The target is a UbiC transcription regulator-associated domain-containing protein from Actinomycetes.

Here is its sequence: MVFIERLRYLGDLPLSLDLTYLVPDIGTEVLGHALESEDVFPLIEQVSGQPLGSASLALEAIPADPHTAATLQLPDGAALLMLERLTSLDDGRPVDLEYIRMRGDRITMRGSLTRSST

And here is the starting nanobody: QVQLVESGGGVVQTGDSLMLSCTVSGHIFSRSSVGWFRQTPRKQREFVAAISAAGRIAIYGNSVKGRFTVSRDNAKNMVYLRMNSLKPEDTAVYFCAVKEGGLLRGLIGGKADYWGQGTQVTVSS

Structure prediction before any mutation:
Amino acid sequence: MVFIERLRYLGDLPLSLDLTYLVPDIGTEVLGHALESEDVFPLIEQVSGQPLGSASLALEAIPADPHTAATLQLPDGAALLMLERLTSLDDGRPVDLEYIRMRGDRITMRGSLTRSST
Amino acid sequence: QVQLVESGGGVVQTGDSLMLSCTVSGHIFSRSSVGWFRQTPRKQREFVAAISAAGRIAIYGNSVKGRFTVSRDNAKNMVYLRMNSLKPEDTAVYFCAVKEGGLLRGLIGGKADYWGQGTQVTVSS
Repeated sequence: MVFIERLRYLGDLPLSLDLTYLVPDIGTEVLGHALESEDVFPLIEQVSGQPLGSASLALEAIPADPHTAATLQLPDGAALLMLERLTSLDDGRPVDLEYIRMRGDRITMRGSLTRSST
Repeated sequence: QVQLVESGGGVVQTGDSLMLSCTVSGHIFSRSSVGWFRQTPRKQREFVAAISAAGRIAIYGNSVKGRFTVSRDNAKNMVYLRMNSLKPEDTAVYFCAVKEGGLLRGLIGGKADYWGQGTQVTVSS
């Protein structure tokens, strides 16, 4: 696998430290692109020649390890919102596993639910 | 003139941590990706880690993922390799290398523009 660590910013604020694991055939080609300025999903579609299909998600609250804390300019053990995402091509082939570690002090997830009529 | 100087090598025990530094003199540092490689006497040079010019992208070799981290301080013209949970298999001469132009694939393939002279790391069991 190809292992990519990406530091993402919101303005000047370090927002998330993303660990991306790509299958070797796709990952090798993705490294030929300007990863600081290009999003991973479009690059996967470009280098594979196939659209993405689906992703499965898991969301966890975790404490920051020392590397993640230092990189995000947070105290050791600060709360992170960690999104695990496994993304497949449209043929069902899993190609991308990501651990997106977002600072817990700056992220809000919102949703709404509607009760179904019977 | 571009010079790369590694420091921080030494003899440590299995399980120890060590931090290597690479000082990059010259005007190219802020525009360059920097990589760490290692060489043992009997094997080809192995890619260890690389970091993009702005420091926002890091790539790790399979043998060091989860144990090593790379970082840079552009104000000081320095790149660091933090090595945790060291094993005897990590014993090698460690080199930093620079690729102007920012793309990581060429650097990972060993097509660096400039190389340091290396620093020895020895991990005893």

All the structures and binding outcomes that follow are computed predictions, and none comes from an assay.

We begin with Ile59Trp + Arg105His in the binder. Ile59, in CDR2, rests against target Ile4 and Leu31. Arg105, in CDR3, forms a salt bridge with target Glu29, shares a backbone hydrogen bond with Leu31, and lies against Leu31 and Gly32. When we evaluate the pair, it hurts predicted binding badly. The variant cannot be placed reliably on the target. Tryptophan may be too bulky, and histidine, short and mostly neutral, probably cannot keep the salt bridge.

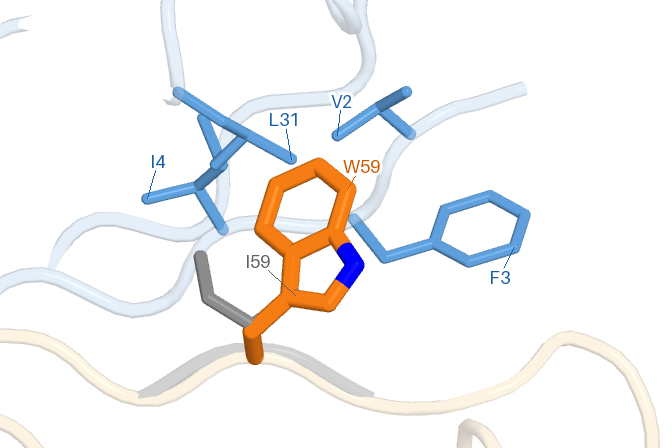
Ile59Trp is overlaid on the starting pose, with the old side chain gray, the new one orange, and target Val2, Phe3, Ile4 and Leu31 blue. Throughout, dashed lines are the polar contacts of just the one model drawn; some don't hold up in repeat predictions, and the text doesn't count them.

Next is Arg56Ile + Ile57Arg, in CDR2. Arg56 pairs its backbone with Leu7 on a target strand and touches Tyr9 and Glu36, while Ile57 sits against target Arg6, Leu35 and Glu36. Benchmarked against the incumbent, our best design so far, this variant ranks far lower for predicted binding. No dependable complex emerges. Plausibly the swap removes a hydrophobic contact and puts a positive charge beside the target's own Arg6.

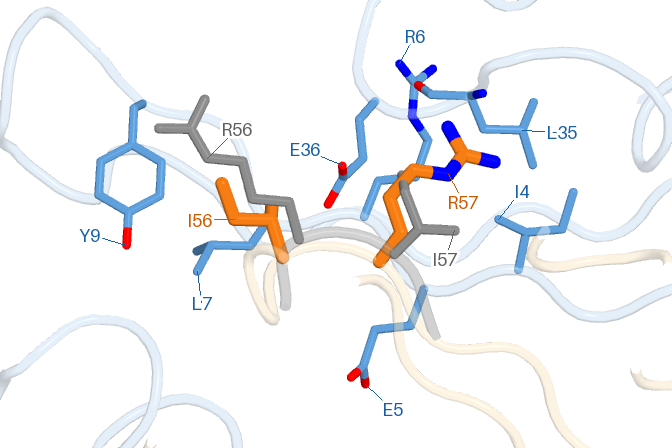
Arg56Ile + Ile57Arg is overlaid on the starting pose near target Arg6, Leu7, Tyr9, Leu35 and Glu36.

Now take Gly55Phe + Leu104Ser. Gly55 in CDR2 only grazes target Glu36, and Leu104 in CDR3 only grazes target Leu31. The predicted call is that binding falls sharply. The binder's placement becomes uncertain, and such faint contacts do not explain why. Perhaps the CDR2 turn needs glycine's flexibility.

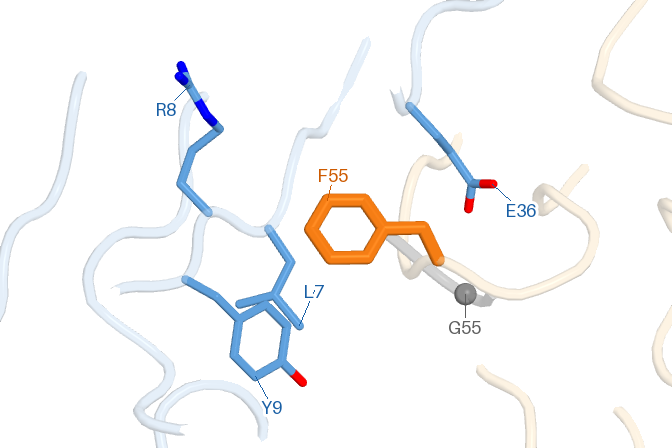
Gly55Phe is overlaid on the starting pose beside target Leu7, Arg8, Tyr9 and Glu36.

Leu103Phe + Leu104Lys + Arg105His alters a stretch of CDR3. Leu103 leans on target Ala34, Leu104 brushes Leu31, and Arg105 holds the target helix at Glu29, Leu31 and Gly32. On evaluation, these changes hurt predicted binding. Lys104 reaches target Gly32 and His33, but Phe103 hardly meets Leu31 and His105 makes no lasting contact. Losing the salt bridge and backbone bond at position 105 is the likeliest cost.

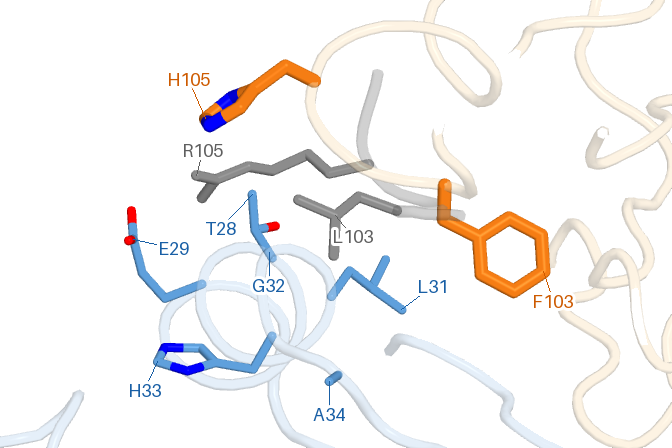
Leu103Phe + Arg105His appears with target Glu29, Leu31, Gly32, His33 and Ala34.

Consider Leu103Asn + Leu104Phe, which replaces the same leucines, one on target Ala34 and the other just reaching Leu31. Against the incumbent, it ranks higher for predicted binding, so we carry both changes forward. Asn103 lies against target Gly32 and His33, while Phe104 gains a backbone bond with Leu31 and rests on Leu35. Binder Arg105 also settles against target Glu29 and bonds to its backbone. Together, a small polar residue and an aromatic one seem to seat the loop more snugly along the helix.

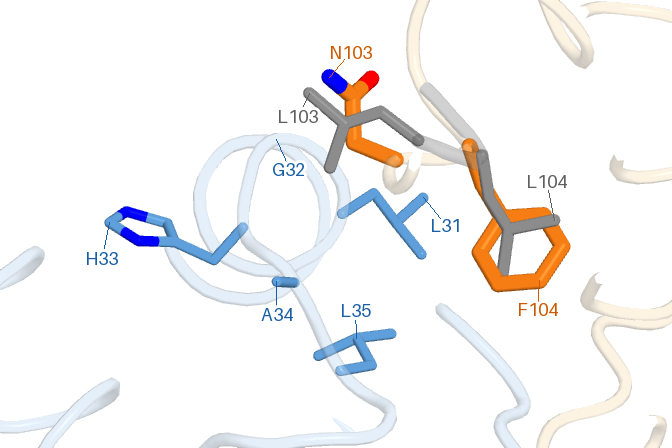
Leu103Asn + Leu104Phe is shown along target residues Leu31 through Leu35.

Back in CDR2, we have Ala54Gln + Arg56Gln + Ile59Leu. The backbone of Ala54 bonds to target Glu36, Arg56 meets target Leu7 and Tyr9, and Ile59 covers target Ile4 and Leu31. The prediction here is reduced binding. All three replacements keep those contacts, and Gln54 adds packing against Glu36. Other contacts appear elsewhere, although binder Arg105 stops resting on target Glu29. The contacts offer no clear explanation.

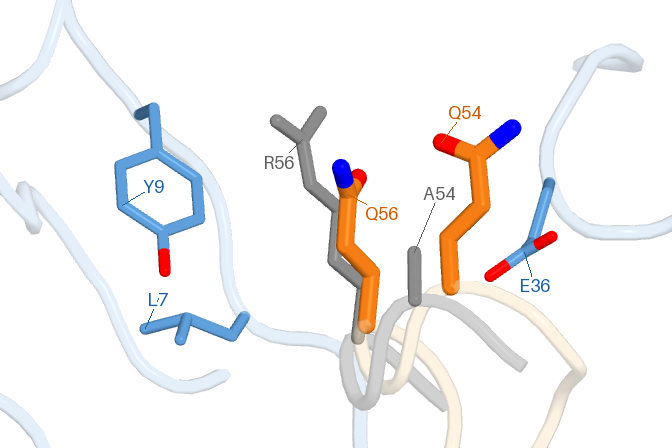
Ala54Gln + Arg56Gln is drawn with target Leu7, Tyr9 and Glu36.

What about Phe104Tyr + Arg105Gly? Both old residues bond to the backbone of target Leu31, with Phe104 also touching Leu35 and Arg105 engaging Glu29 and Gly32. Evaluated together, the changes hurt modelled binding. Tyr104 stays on target Leu35 and finds a hydrogen bond to Glu36, but Gly105 scarcely reaches Leu31. The salt bridge and both backbone bonds are gone, which probably loosens the loop.

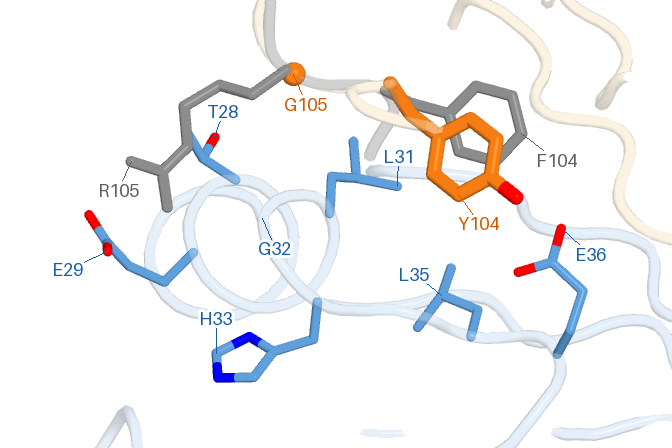
Phe104Tyr + Arg105Gly appears beside target Glu29, Leu31, Gly32, Leu35 and Glu36.

We turn to Ser52His + Arg56Thr. Ser52 in CDR2 touches and hydrogen-bonds to target Glu36, and Arg56 pairs with target Leu7 while lying on Tyr9. Benchmarked against the incumbent, the variant ranks far lower for computed binding. His52 keeps the Glu36 contacts and Thr56 keeps the backbone pairing, but its side chain meets Leu7 instead of Tyr9. Binder Ala54 also loses its bond to Glu36. Threonine may be too short to cover the tyrosine ring, and histidine may crowd the turn.

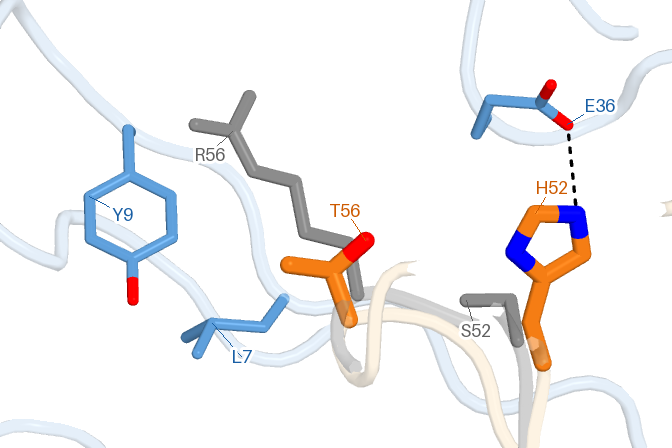
Ser52His + Arg56Thr is shown with target Leu7, Tyr9 and Glu36.

Gly102Asp + Ile108Val takes us to CDR3, where Gly102 skims target His33, Ala34 and Leu35, and Ile108 touches target Leu31. The predicted call is enhanced binding, and this becomes the incumbent. Val108 still meets Leu31. Surprisingly, Asp102 sits near target Glu36, a like charge. Binder Ser52 and Ala54 lose their bonds to Glu36, while Arg56 gains a salt bridge to it and Asn103 bonds to the backbone of target Gly32. That rearrangement may outweigh the repulsion, though we cannot credit either change alone.

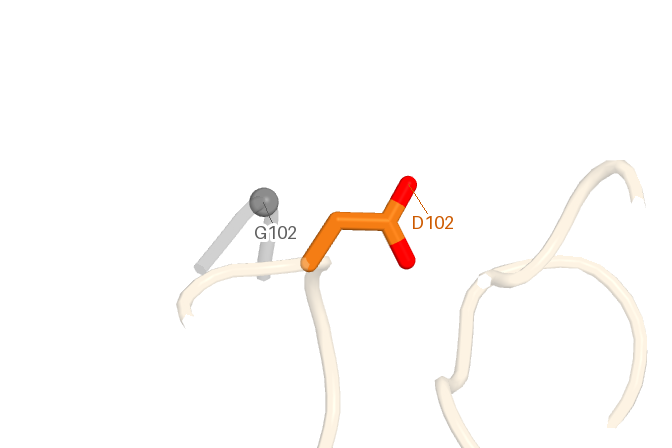
Gly102Asp is shown with no target residue near enough to be drawn.

Now we try Ile57Leu + Ala58Lys + Phe104Val. Ile57 nestles among target Arg6, Leu35 and Glu36, and Ala58 pairs its backbone with target Glu5. Phe104 bonds to target Leu31 and touches both it and Leu35. Evaluation shows a large loss of predicted binding, with no trustworthy arrangement to inspect. The site around position 57 may need isoleucine's shape, and valine may fill too little of the space the ring leaves.

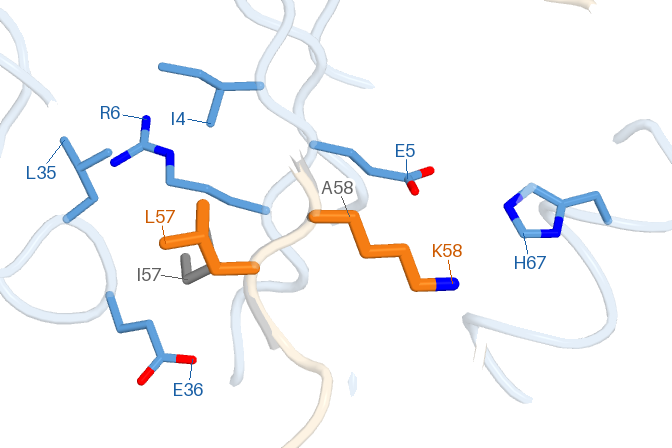
Ile57Leu + Ala58Lys appears with target Glu5, Arg6, Leu35, Glu36 and His67.

In Ile57Pro + Asp102Ala + Phe104Leu, we replace the isoleucine on target Arg6, Leu35 and Glu36, the aspartate near Glu36, and the ring on Leu31 and Leu35. Compared with the incumbent, this ranks far lower for predicted binding, and its position on the target is unresolved. Proline could distort the binder strand that pairs with the target, overwhelming any relief from removing the like charge.

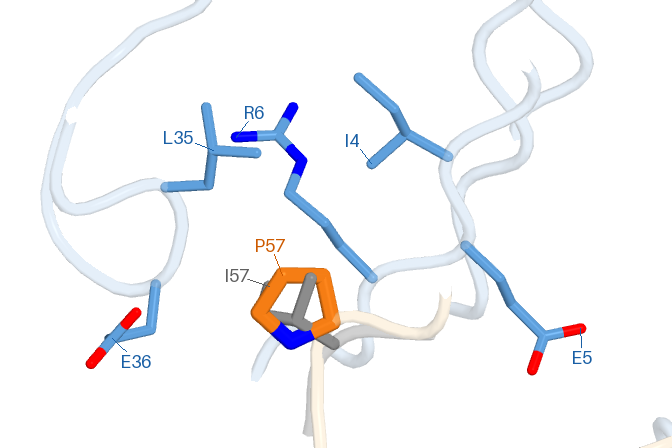
Ile57Pro is drawn among target Ile4, Glu5, Arg6, Leu35 and Glu36.

Next comes Ala53Ser + Ala58Met + Arg105Lys. Ala53 has no stable partner, Ala58 meets target Glu5 through the backbone, and Arg105 engages target Glu29, Leu31 and Gly32. The prediction is enhanced binding, and all three changes join the incumbent. Ser53 still lacks a partner, while Met58 keeps the backbone bond and lays its side chain against Glu5. Lys105 preserves the salt bridge and backbone bond, although binder Phe104 slips off target Leu35. Methionine's extra packing is a plausible contributor, but it is not tested alone.

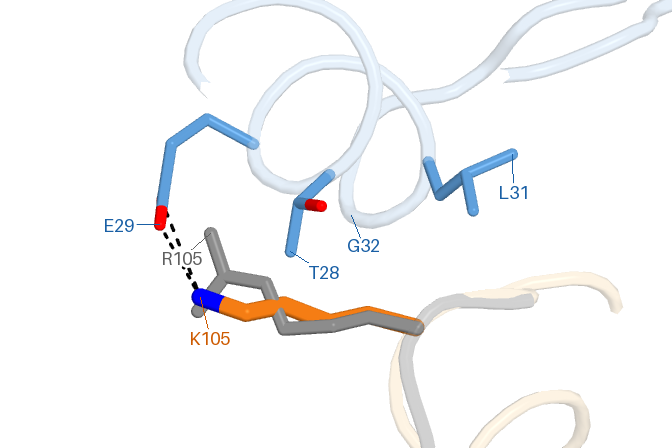
Arg105Lys is shown beside target Thr28, Glu29, Leu31 and Gly32.

Arg56Gln + Asp102Thr neutralizes two charges around target Glu36. Arg56 forms a salt bridge to it, besides meeting target Leu7 and Tyr9, and Asp102 lies close by. When evaluated, the pair hurts predicted binding. Gln56 keeps the Leu7 and Tyr9 contacts, Thr102 touches target Ala34, and binder Ser52 regains its bond to Glu36. These apparently cannot make up for losing the salt bridge and the bond from Asn103 to target Gly32.

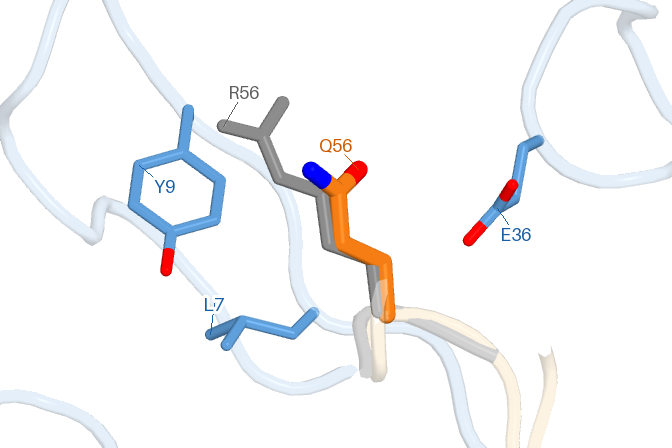
Arg56Gln appears with target Leu7, Tyr9 and Glu36.

Consider Ile59Ser + Lys105Arg. Ile59 covers target Ile4 and Leu31, and Lys105 holds target Glu29, Leu31 and Gly32. Benchmarked against the incumbent, the variant ranks lower for modelled binding. Arg105 reproduces lysine's contacts. Ser59 leaves the hydrophobic patch and bonds to the backbone of target Phe3, while the binder's framework Tyr60 loses its own bond there. That points to position 59 as the likelier cause.

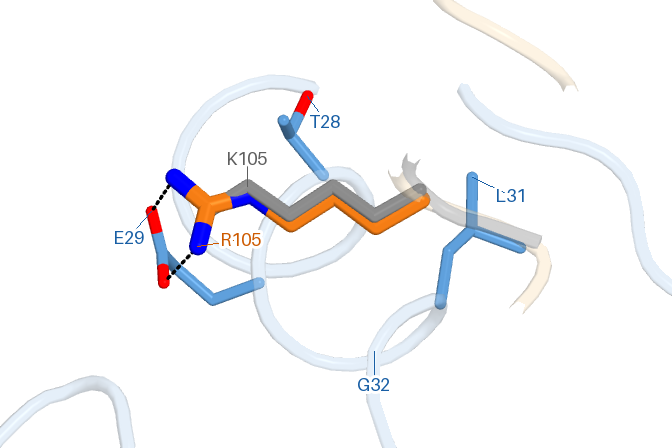
Lys105Arg is drawn with target Thr28, Glu29, Leu31 and Gly32.

With Arg56Lys + Ile59Arg, we alter the arginine spanning target Leu7, Tyr9 and Glu36, and the isoleucine on target Ile4 and Leu31. The predicted call is greatly reduced binding. Lys56 keeps its neighbours but forms no salt bridge. Arg59 touches Leu31 and bonds to the backbone of target Phe3, yet gives up Ile4. Binder Tyr60 again loses its Phe3 bond, and Phe104 no longer rests on Leu31. A charged side chain probably suits this greasy patch poorly.

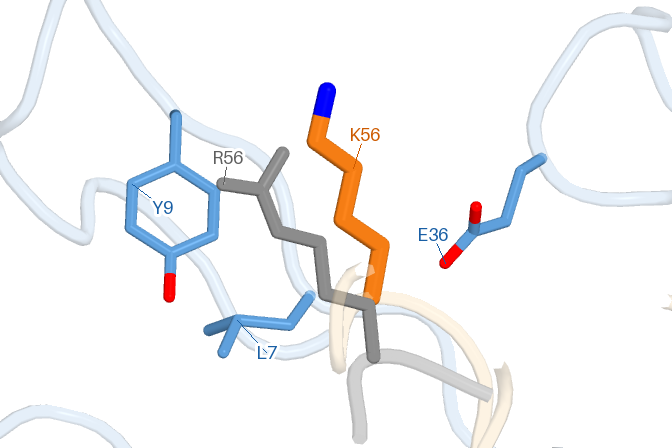
Arg56Lys is shown near target Leu7, Tyr9 and Glu36.

Now take Ile57Pro + Asn103Tyr + Phe104Ile. Ile57 contacts target Arg6, Leu35 and Glu36, Asn103 bonds to target Gly32, and Phe104 bonds to and rests on target Leu31. On evaluation, the changes severely hurt predicted binding, and no convincing complex forms. Proline may again disturb the strand, while the other two changes could unseat CDR3.

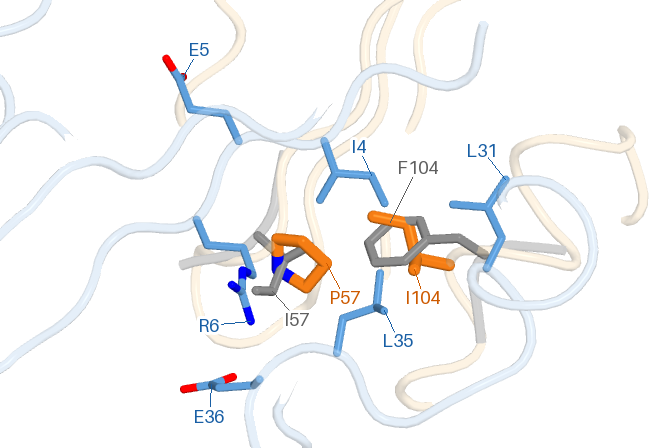
Ile57Pro + Phe104Ile is overlaid on the incumbent's pose near target Arg6, Leu31, Leu35 and Glu36.

We move to Ser52Tyr + Phe104Ile + Lys105Tyr. Ser52 now only brushes target Glu36, Phe104 and Lys105 both bond to the backbone of target Leu31, and Lys105 bridges to Glu29. Against the incumbent, this ranks far lower for predicted binding. Tyr52 lies on target Leu35 and Glu36, and Tyr105 on Leu31 and Gly32, but Ile104 makes little contact. Both backbone bonds to Leu31 disappear, as do the salt bridges to Glu29 and Glu36. Aromatic bulk seems a poor substitute for them.

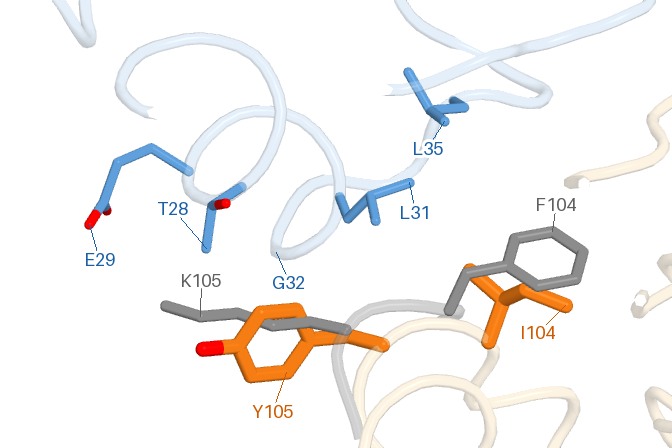
Phe104Ile + Lys105Tyr appears with target Glu29, Leu31, Gly32 and Leu35.

The best design overall therefore carries Ala53Ser + Ala58Met + Gly102Asp + Leu103Asn + Leu104Phe + Arg105Lys + Ile108Val. Its predicted binding is far better than that of the starting nanobody, and its interface is modelled with confidence.

Here is its sequence: QVQLVESGGGVVQTGDSLMLSCTVSGHIFSRSSVGWFRQTPRKQREFVAAISSAGRIMIYGNSVKGRFTVSRDNAKNMVYLRMNSLKPEDTAVYFCAVKEGDNFKGLVGGKADYWGQGTQVTVSS

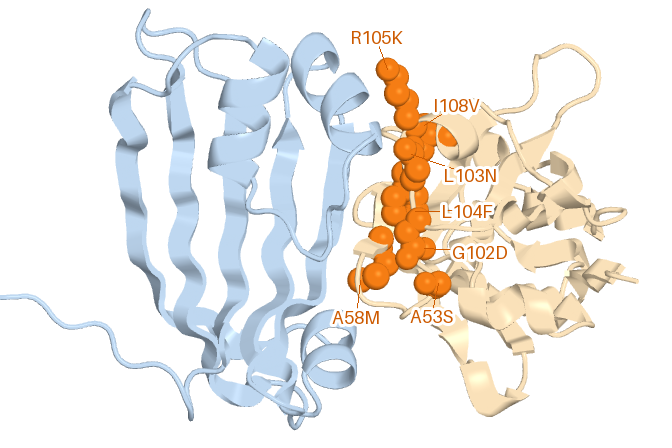
The whole final complex shows the target in pale blue and the binder in pale orange, with side chains that differ from the start as orange spheres.

So what does this target want? Every variant combines changes, so the preferences at single positions are inferences. The predictions favor a binder that pairs with the target's strand, using the backbones of positions 56, 58 and 60 against target Leu7, Glu5 and Phe3. Along that stretch they favor arginine at 56, which reaches target Tyr9 and Glu36, isoleucines at 57 and 59 for hydrophobic packing, and methionine at 58 lying over Glu5. Framework Lys65 and Thr69 add support at target Phe3, Tyr21 and His67.

Against the target helix, the predictions favor a CDR3 with a small hydrogen-bonding residue at 103, phenylalanine at 104, lysine or arginine at 105 facing Glu29, and a branched hydrophobic residue at 108 on Leu31. Aspartate at 102 is accommodated despite its acidic neighbour. They weigh against proline or positive charge at 57, against polar, charged or oversized side chains at 59, and against changes that give up the salt bridges or the backbone bonds to target Leu31.